The starting design is a 63-residue minibinder that lays two helices, joined by a loop, against a thioredoxin family protein from Pseudomonas qingdaonensis.

Target sequence: VSAWQTVNTPAALDGLLAEARAAGQPLLLDWYADWCISCKVIKHDVLGDPAVQAQLQGYRLVRFDITESNAEQRALLDRYQLFGPPGFLVFAANGSEKTDSRVIGEVKAGEFAEHLARIRSEVGL

Starting binder sequence: DDEDEEWYFEVIIETIESLIEIIMKMLYSGGEDVDEEQLIYLIELLIQAIIELIRFIRRRRRR

Predicted starting complex, target first:
């Protein structure tokens, strides 16, 4: 059963990334904010889609909540070369990010499911 | 269908409230620490959310 873990500090995120790497588990990171309409639509329409849910099996699912937009959170966005939500980052089982597999901005459920299917073997699933 | 419209309406309202809250928090915390680029971005998002609310209300009234 796939459940999203939500964090809002860089230390908590780094901890979850280290845990996934140690477990040999790929990780999907969702950049989210309450002030982001497209994030809420994606959460409802895309992440709720059965085909997407099937493809999420096997991933450590982590949501980074930047609602507060504090300096620590903005610095983390800069570290990942991101301006803001929405966005999905993909980390392979060995802990490295597949930067060519990022999904930045709005995405449809079918498109996201196909994307996840294409990269499954590459991330270790 | 009516549940999806009610859900979307709540999303718009919650987003506007969250945007107003964070914008005011940034303004009240003092100008020296204000990230002007982020503030402009959030204001643009607020304007977009308000436009979406207006569109939603107009669609509902025409039905």
């Amino acid at each position: 059963v796939s459940a999203w873990q939500t964090v809002n500090t860089p230390a908590a995120l780094d901890g979850l990334l280290a845990e996934a790497r140690a477990a040999g588990q790929p990780l999907l990171l969702d950049w989210y904010a309450d002030w982001c309409i497209s994030c809420k639509v994606i959460k409802h329409d895309v992440l709720g889609d059965p085909a997407v849910q099937a493809q999420l099996q096997g991933y450590r699912l982590v949501r980074f909540d930047i609602t507060e937009s504090n300096a620590e959170q903005r610095a983390l966005l800069d570290r990942y070369q991101l301006f803001g939500p929405p966005g999905f980052l993909v980390f392979a089982a060995n802990g490295s990010e597949k930067t060519d597999s990022r999904v930045i901005g709005e995405v449809k459920a079918g498109e996201f499911a196909e994307h996840l299917a294409r990269i499954r073997s590459e991330v270790g699933l | 269908d009516d549940e999806d419209e009610e859900w979307y309406f709540e999303v718009i309202i919650e987003t506007i409230e969250s945007l107003i809250e964070i914008i005011m928090k940034m303004l009240y915390s003092g100008g020296e620490d204000v990230d002007e680029e982020q503030l402009i971005y959030l204001i643009e998002l607020l304007i977009q959310a308000i436009i979406e609310l207006i569109r939603f209300i107009r669609r509902r009234r025409r039905r």

All structures and binding outcomes described here are inferred by computation, not measured.

The interface centres on target Trp35, which meets Thr15, Ser18 and Leu19 from the binder's first helix and Tyr41, Leu42 and Leu45 from its second. To one side is a target helix bearing Ile37, Lys40, Val41 and His44, and binder Trp7 lies across the last three. Target Lys40 also touches binder Val11, forms a salt bridge with binder Glu14 and hydrogen-bonds to binder Thr15. On the other side, binder Ile22 rests on target Glu68 and Ser69, while binder Asp35 and Gln38 meet target Arg74. Each trial is compared with the best design so far, called the reference.

Trial 1 makes Thr15Ser in the first helix, and the design ranks higher. Serine keeps threonine's contacts with target Trp35 and Ile37 but gives up the hydrogen bond to target Lys40. Meanwhile, binder Tyr8 reaches target Val41, and binder Val11 reaches target Ile37. Removing a methyl group may let the helix settle more closely against this nonpolar patch. Ser15 is carried forward.

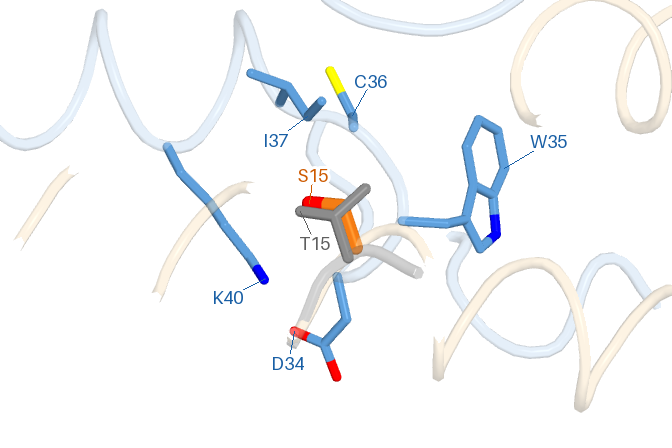
Thr15Ser near target Trp35, Ile37 and Lys40, with the old side chain gray, the new one orange and the target's residues blue. Only one of the repeated predictions is pictured each time, with dashes for its possible hydrogen bonds; the discussion ignores those that don't recur across predictions.

In trial 2, Trp7Phe ranks lower than the new reference. Tryptophan spans target Lys40, Val41 and His44, whereas phenylalanine holds only His44. The smaller ring apparently cannot cover this stretch of target helix, so Trp7 stays.

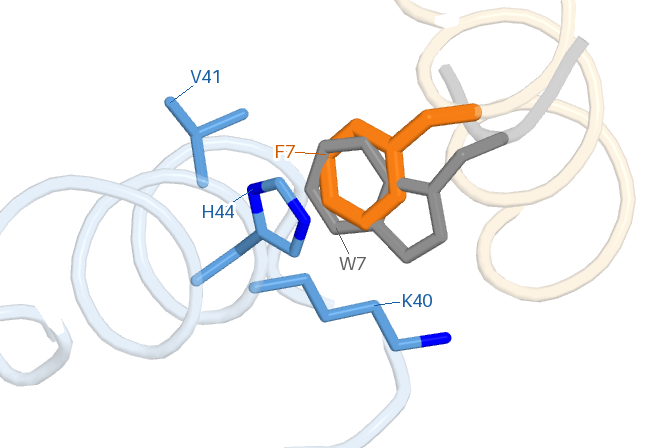
Trp7Phe beside target Lys40, Val41 and His44.

Trial 3 introduces Leu19Arg, which ranks far lower. The leucine lies against target Trp35, but with arginine the binder cannot be placed reliably, so there are no new contacts to read. A plausible cause is the cost of taking a charged group out of water and into a nonpolar site. Leu19 is retained.

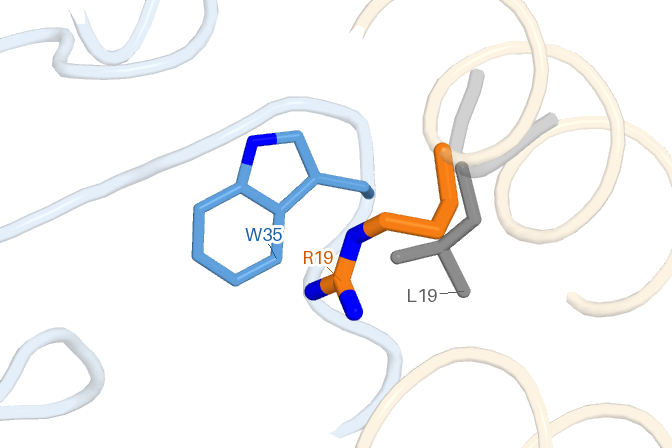
Leu19Arg with target Trp35.

With Ser18Lys, trial 4 ranks about level with the reference. Serine touches target Asp34 and Trp35; the longer lysine keeps Trp35 and trades Asp34 for target Thr67. Binder Ile22 also loses its contact with target Glu68. The gains and losses seem to cancel, and the substitution is not adopted.

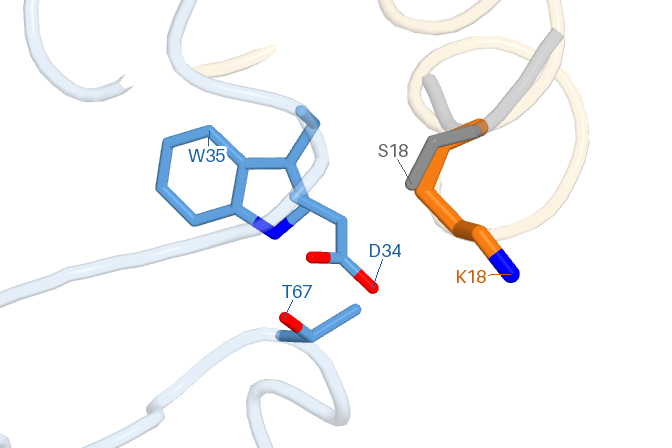
Ser18Lys among target Asp34, Trp35 and Thr67.

Trial 5 combines Leu19Lys and Leu42Val, and the pair ranks far lower. In the reference, these leucines meet target Trp35 from different helices; the variant has no dependable modelled placement. Adding a charge while shortening a nonpolar side chain could spoil the enclosure of the indole ring, although the two effects cannot be separated. Both leucines stay.

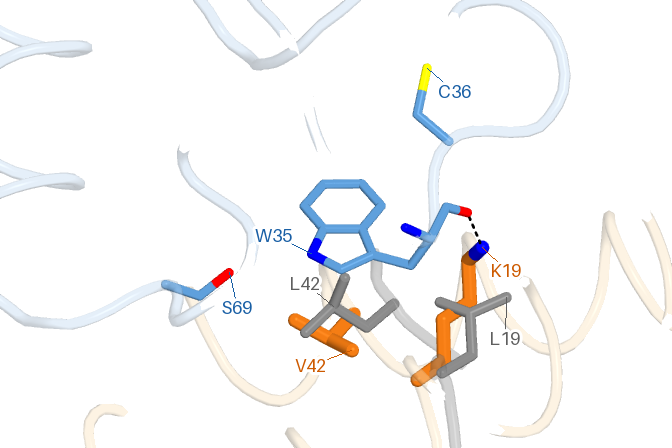
Leu19Lys and Leu42Val with target Trp35, Cys36 and Ser69.

Leu42Tyr, in trial 6, ranks lower. Tyrosine preserves the contact with target Trp35 and adds a hydrogen bond to target Ser69. Other gains include a hydrogen bond from binder Ser15 to the backbone of target Trp35. However, binder Ser18, Ile22 and Asp35 lose their packing against target Asp34, Glu68 and Arg74, respectively. The larger ring may shift the binder at a cost that the new bonds do not repay. Leu42 remains.

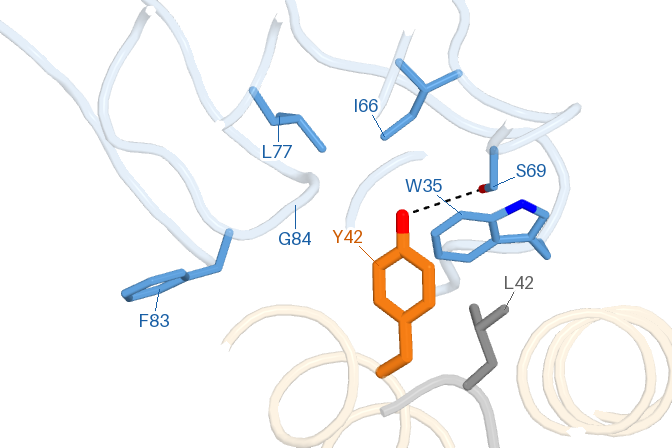
Leu42Tyr near target Trp35, Ser69, Phe83 and Gly84.

Trial 7 makes Leu45Ile in the second helix, and the result ranks higher. Both isomers touch target Trp35, so the visible differences lie elsewhere. Binder Tyr8 gains target Ile37, and binder Ser15 hydrogen-bonds to the backbone of target Asp34, while binder Ile22 loosens from target Glu68. Moving the side chain's branch point may adjust how both helices sit. Ile45 joins Ser15 in the reference.

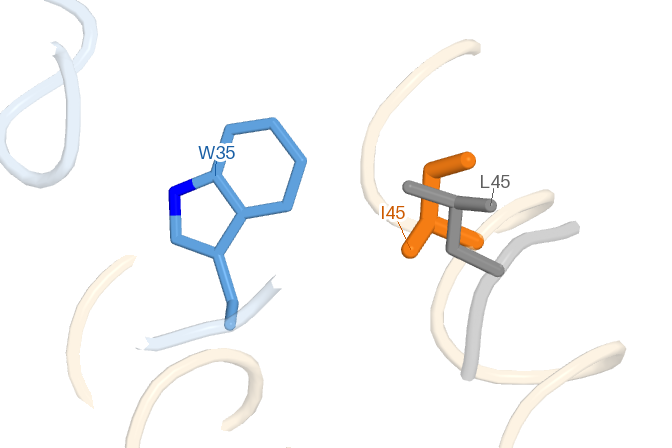
Leu45Ile beside target Trp35.

Trial 8 pairs Ser18Ile with Ile22Glu, and together they rank higher. Isoleucine at 18 meets target Asp34 and Trp35, as serine does, but offers more nonpolar surface. At 22, a side chain that only grazes the target gives way to a glutamate resting on target Thr67. Binder Ser15 moves its hydrogen bond from the backbone of target Asp34 to that of Trp35. Binder Glu37 gains a salt bridge with target Arg74, and binder Gln38 bonds to the backbone of target Glu68. Nonpolar bulk beside the indole and a polar group at the edge may suit this surface, but neither substitution can be credited alone. Both are carried forward.

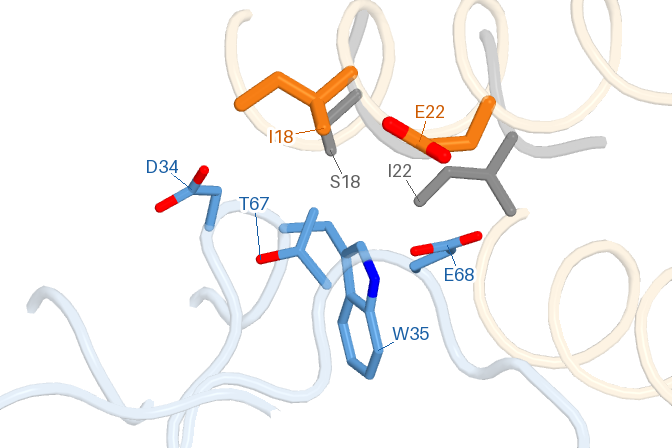
Ser18Ile and Ile22Glu with target Asp34, Trp35, Thr67 and Glu68.

In trial 9, Glu52Asp ranks lower. In the reference, this second-helix glutamate lies against target Ile37, which aspartate hardly reaches. Binder Ser15 and Gln38 lose their hydrogen bonds to the target backbone, and binder Tyr41 leaves target Ser69, though Gln38 picks up target Arg74. Since the charge is unchanged, side-chain length or aspartate's poorer fit in helices is the likelier cause. Glu52 is kept.

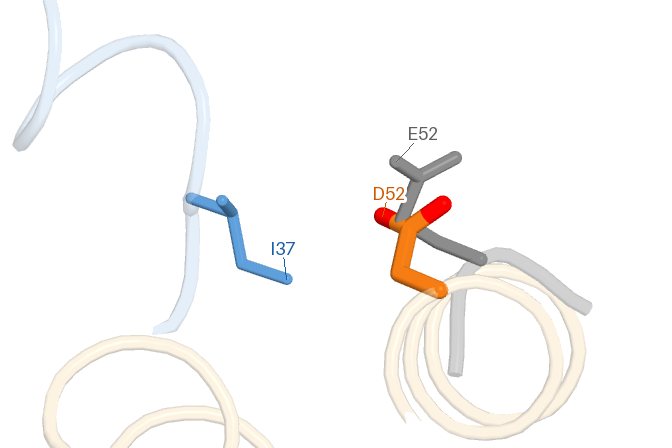
Glu52Asp next to target Ile37.

Trial 10, Gln38Ser, leaves the ranking essentially unchanged. Glutamine bonds to the backbone of target Glu68 and touches target Ser69. Serine instead bonds to the Ser69 backbone and to target Arg74, against which it also packs. One set of polar contacts seems to stand in for another, and the reference keeps Gln38.

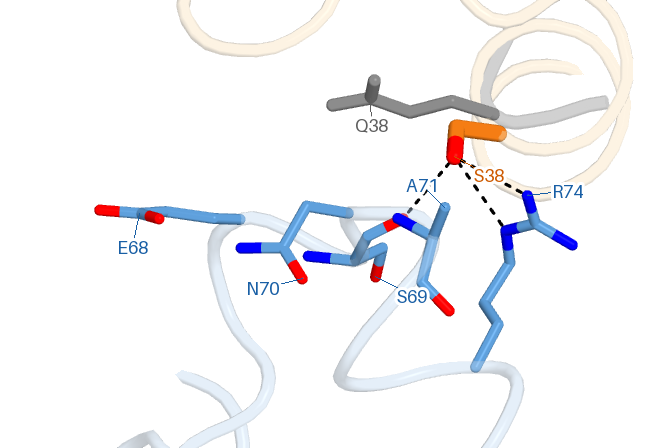
Gln38Ser alongside target Glu68, Ser69 and Arg74.

Asp35Gln and Glu52Ser come together in trial 11, which ranks lower. In the binder's loop, aspartate forms a salt bridge with target Arg74, while neutral glutamine merely brushes target Ala71. Serine at 52 keeps little of glutamate's contact with target Ile37. Binder Ser15 and Gln38 also lose their bonds to the target backbone. Either the lost charge or the lost reach could be responsible, and neither substitution is kept.

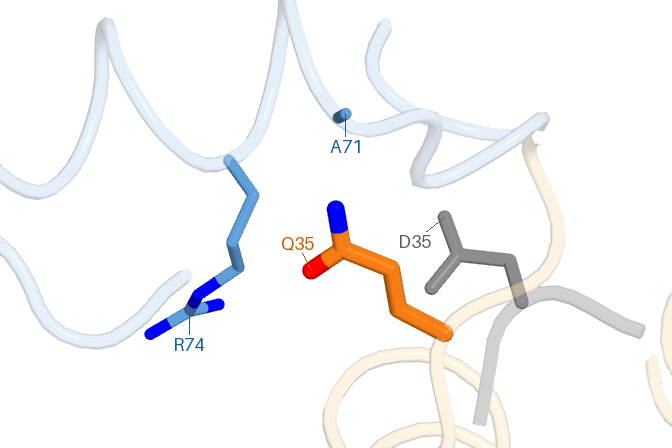
Asp35Gln with target Ala71 and Arg74.

Trial 12 makes Ile18Lys and Asp35Ser, and this design ranks lower. Lysine retains isoleucine's contacts with target Asp34 and Trp35 and adds target Thr67. Serine loses the salt bridge to target Arg74 and finds no lasting partner, and binder Ser15 and Gln38 again lose their bonds to the target backbone. The results suggest that the loop's negative charge is useful, but here too a second substitution clouds the comparison. The reference stands.

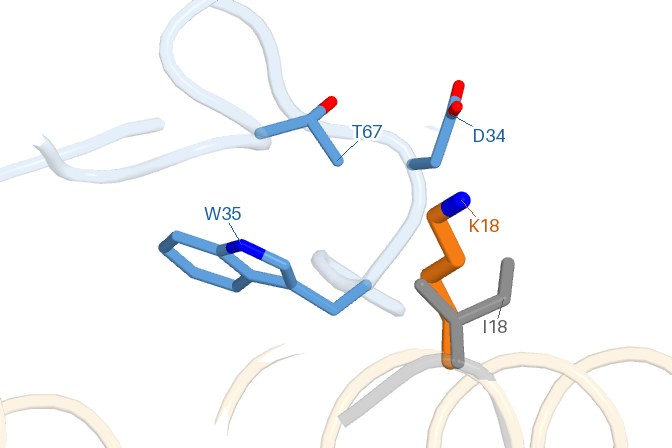
Ile18Lys near target Asp34, Trp35 and Thr67.

In trial 13, Leu19Phe ranks far lower and is set aside. Phenylalanine touches target Trp35 just as leucine does, so the contacts do not explain the drop. One inference is that this position needs leucine's size and shape as well as its nonpolar character.

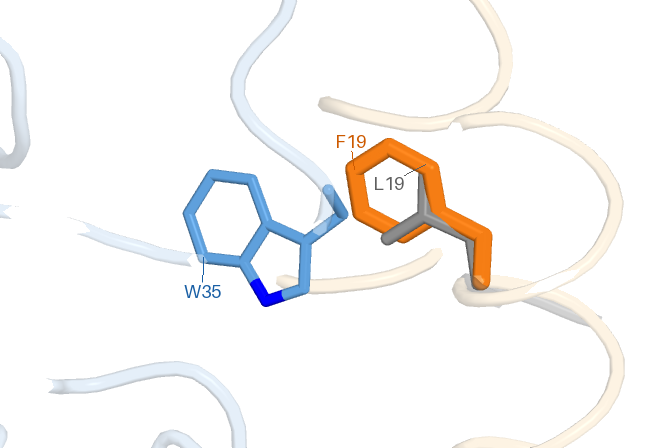
Leu19Phe beside target Trp35.

Trial 14 joins Gln38Tyr to Tyr41Val in the second helix, and the combination ranks lower. Tyrosine at 38 exchanges the bond to the backbone of target Glu68 for one to target Ser69, and extends to target Arg74 and Leu77. At 41, the original tyrosine lies against target Trp35 and Ser69 and bonds to the backbone of target Phe83, whereas valine only skims Phe83. The Ser15 hydrogen bond, Glu37 salt bridge and Glu52 packing of the binder also disappear. Removing a ring from the centre may outweigh adding one at the edge, though neither change is isolated. Both are dropped.

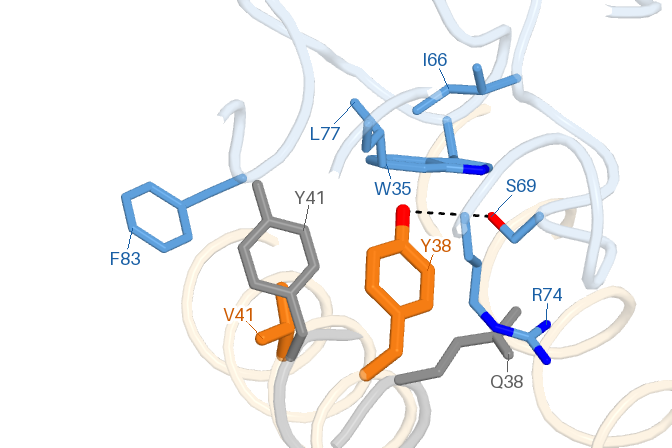
Gln38Tyr and Tyr41Val near target Trp35, Ser69, Arg74, Leu77 and Phe83, with the old binder laid onto the new pose.

With Trp7Leu and Gln38Glu, trial 15 ranks far lower. The original residues hold opposite ends of the site, Trp7 on the target helix and Gln38 on target Glu68 and Ser69. No trustworthy arrangement emerges for the variant. Leucine covers less surface than tryptophan, and glutamate brings a negative charge near target Glu68, so either or both might contribute. Neither is adopted.

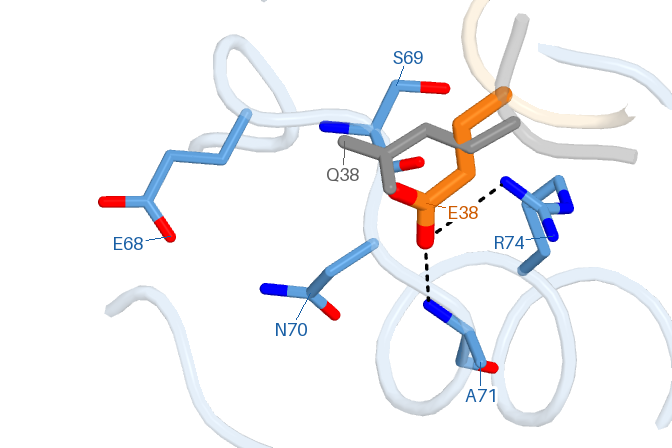
Gln38Glu among target Glu68, Ser69 and Arg74.

Trial 16 tests Leu19Tyr, which ranks far lower. Leucine's contact with target Trp35 gives way to a complex too uncertain to interpret. Arginine, phenylalanine and tyrosine all fare badly here, as does lysine within a pair, so charge cannot be the whole explanation. A snug site suited to a medium-sized aliphatic side chain would account for all of them. Leu19 stays.

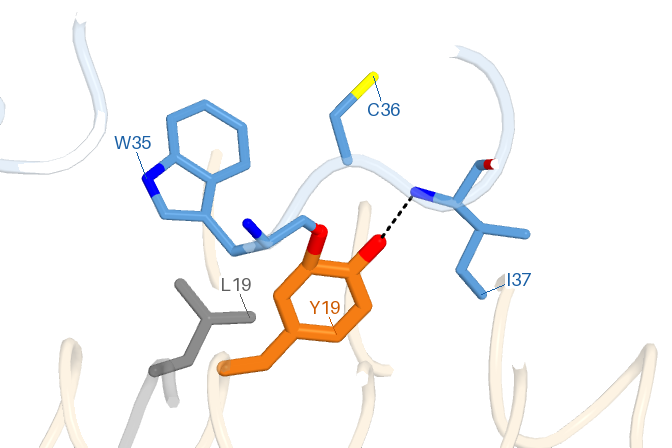
Leu19Tyr with target Trp35, Cys36 and Ile37.

Ile18Tyr, in trial 17, ranks far lower, and isoleucine is retained. Both side chains meet target Asp34 and Trp35, so the contacts leave the result unexplained. Perhaps a broad, rigid ring is harder to accommodate here than serine, isoleucine or a flexible lysine.

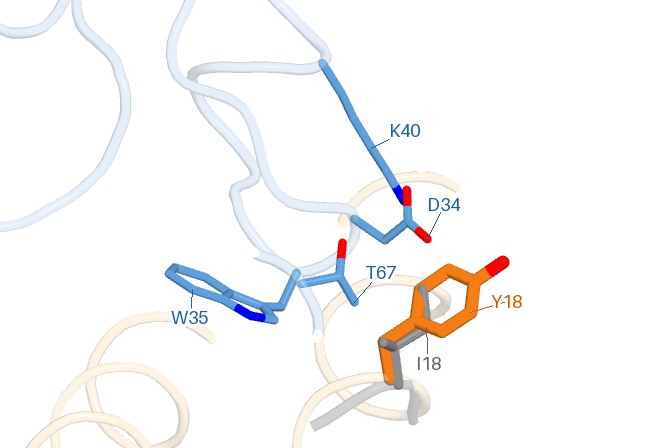
Ile18Tyr near target Asp34, Trp35, Lys40 and Thr67.

Trial 18 makes Trp7Ile, and the design ranks lower. Where tryptophan covers target Lys40, Val41 and His44, isoleucine makes no persistent contact. Taken with the phenylalanine and leucine variants, this suggests that the position benefits from the reach of the full indole. Trp7 remains.

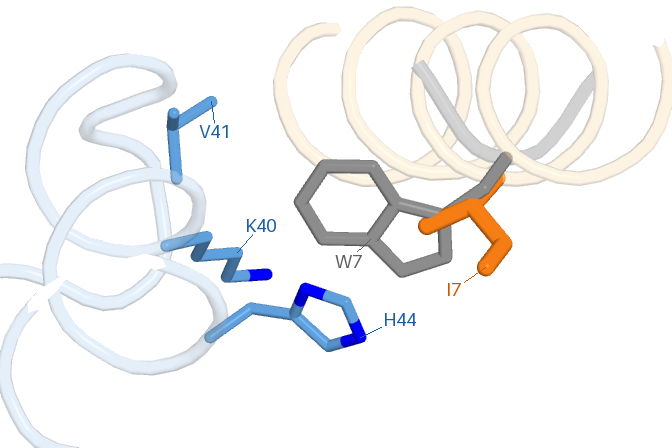
Trp7Ile beside target Lys40, Val41 and His44.

The best design overall is the one from trial 8, carrying Thr15Ser, Ser18Ile, Ile22Glu and Leu45Ile. It ranks far higher than the starting design, and its interface is predicted with confidence.

Final binder sequence: DDEDEEWYFEVIIESIEILIEEIMKMLYSGGEDVDEEQLIYLIEILIQAIIELIRFIRRRRRR

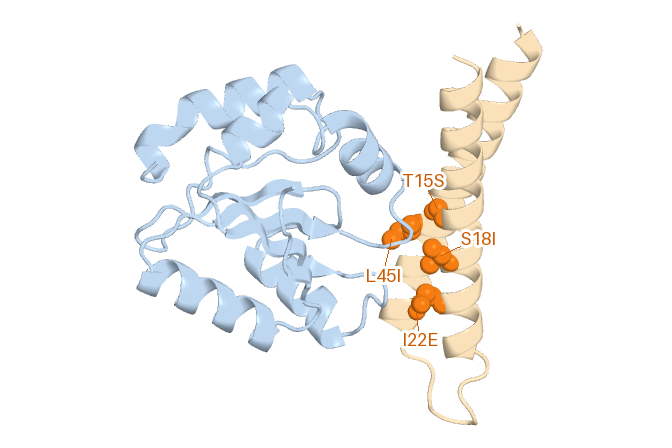
The whole final complex, with the target pale blue, the binder pale orange and the side chains that differ from the start as orange spheres.

Against this target, the predictions favor a closely fitted, mostly nonpolar cradle for target Trp35. On the binder, that means leucine at 19, isoleucine at 18 and 45, and a small serine at 15 that can bond to the target backbone. Binder Tyr41 adds a ring against the indole and a hydrogen bond to the backbone of target Phe83, while leucine is preferred to tyrosine at neighbouring position 42.

Along the target helix, the predictions favor the broad indole of binder Trp7, supported by nonpolar contacts from binder Tyr8 and Val11. Binder Glu14 pairs with target Lys40, and binder Glu52 is long enough to reach target Ile37. The opposite edge suits polar residues: binder Asp35 and Glu37 face target Arg74, binder Glu22 rests on target Thr67, and glutamine or serine serves about equally at binder position 38.

The changes to avoid, by these predictions, are positive charge or aromatic rings at binder position 19, tyrosine at 18 or 42, and smaller side chains at 7 or 52. Replacing binder Asp35 or Tyr41 also looks unfavorable, though that evidence comes only from paired substitutions. An added contact does not by itself improve predicted binding, so each one should be weighed against what the rest of the interface gives up.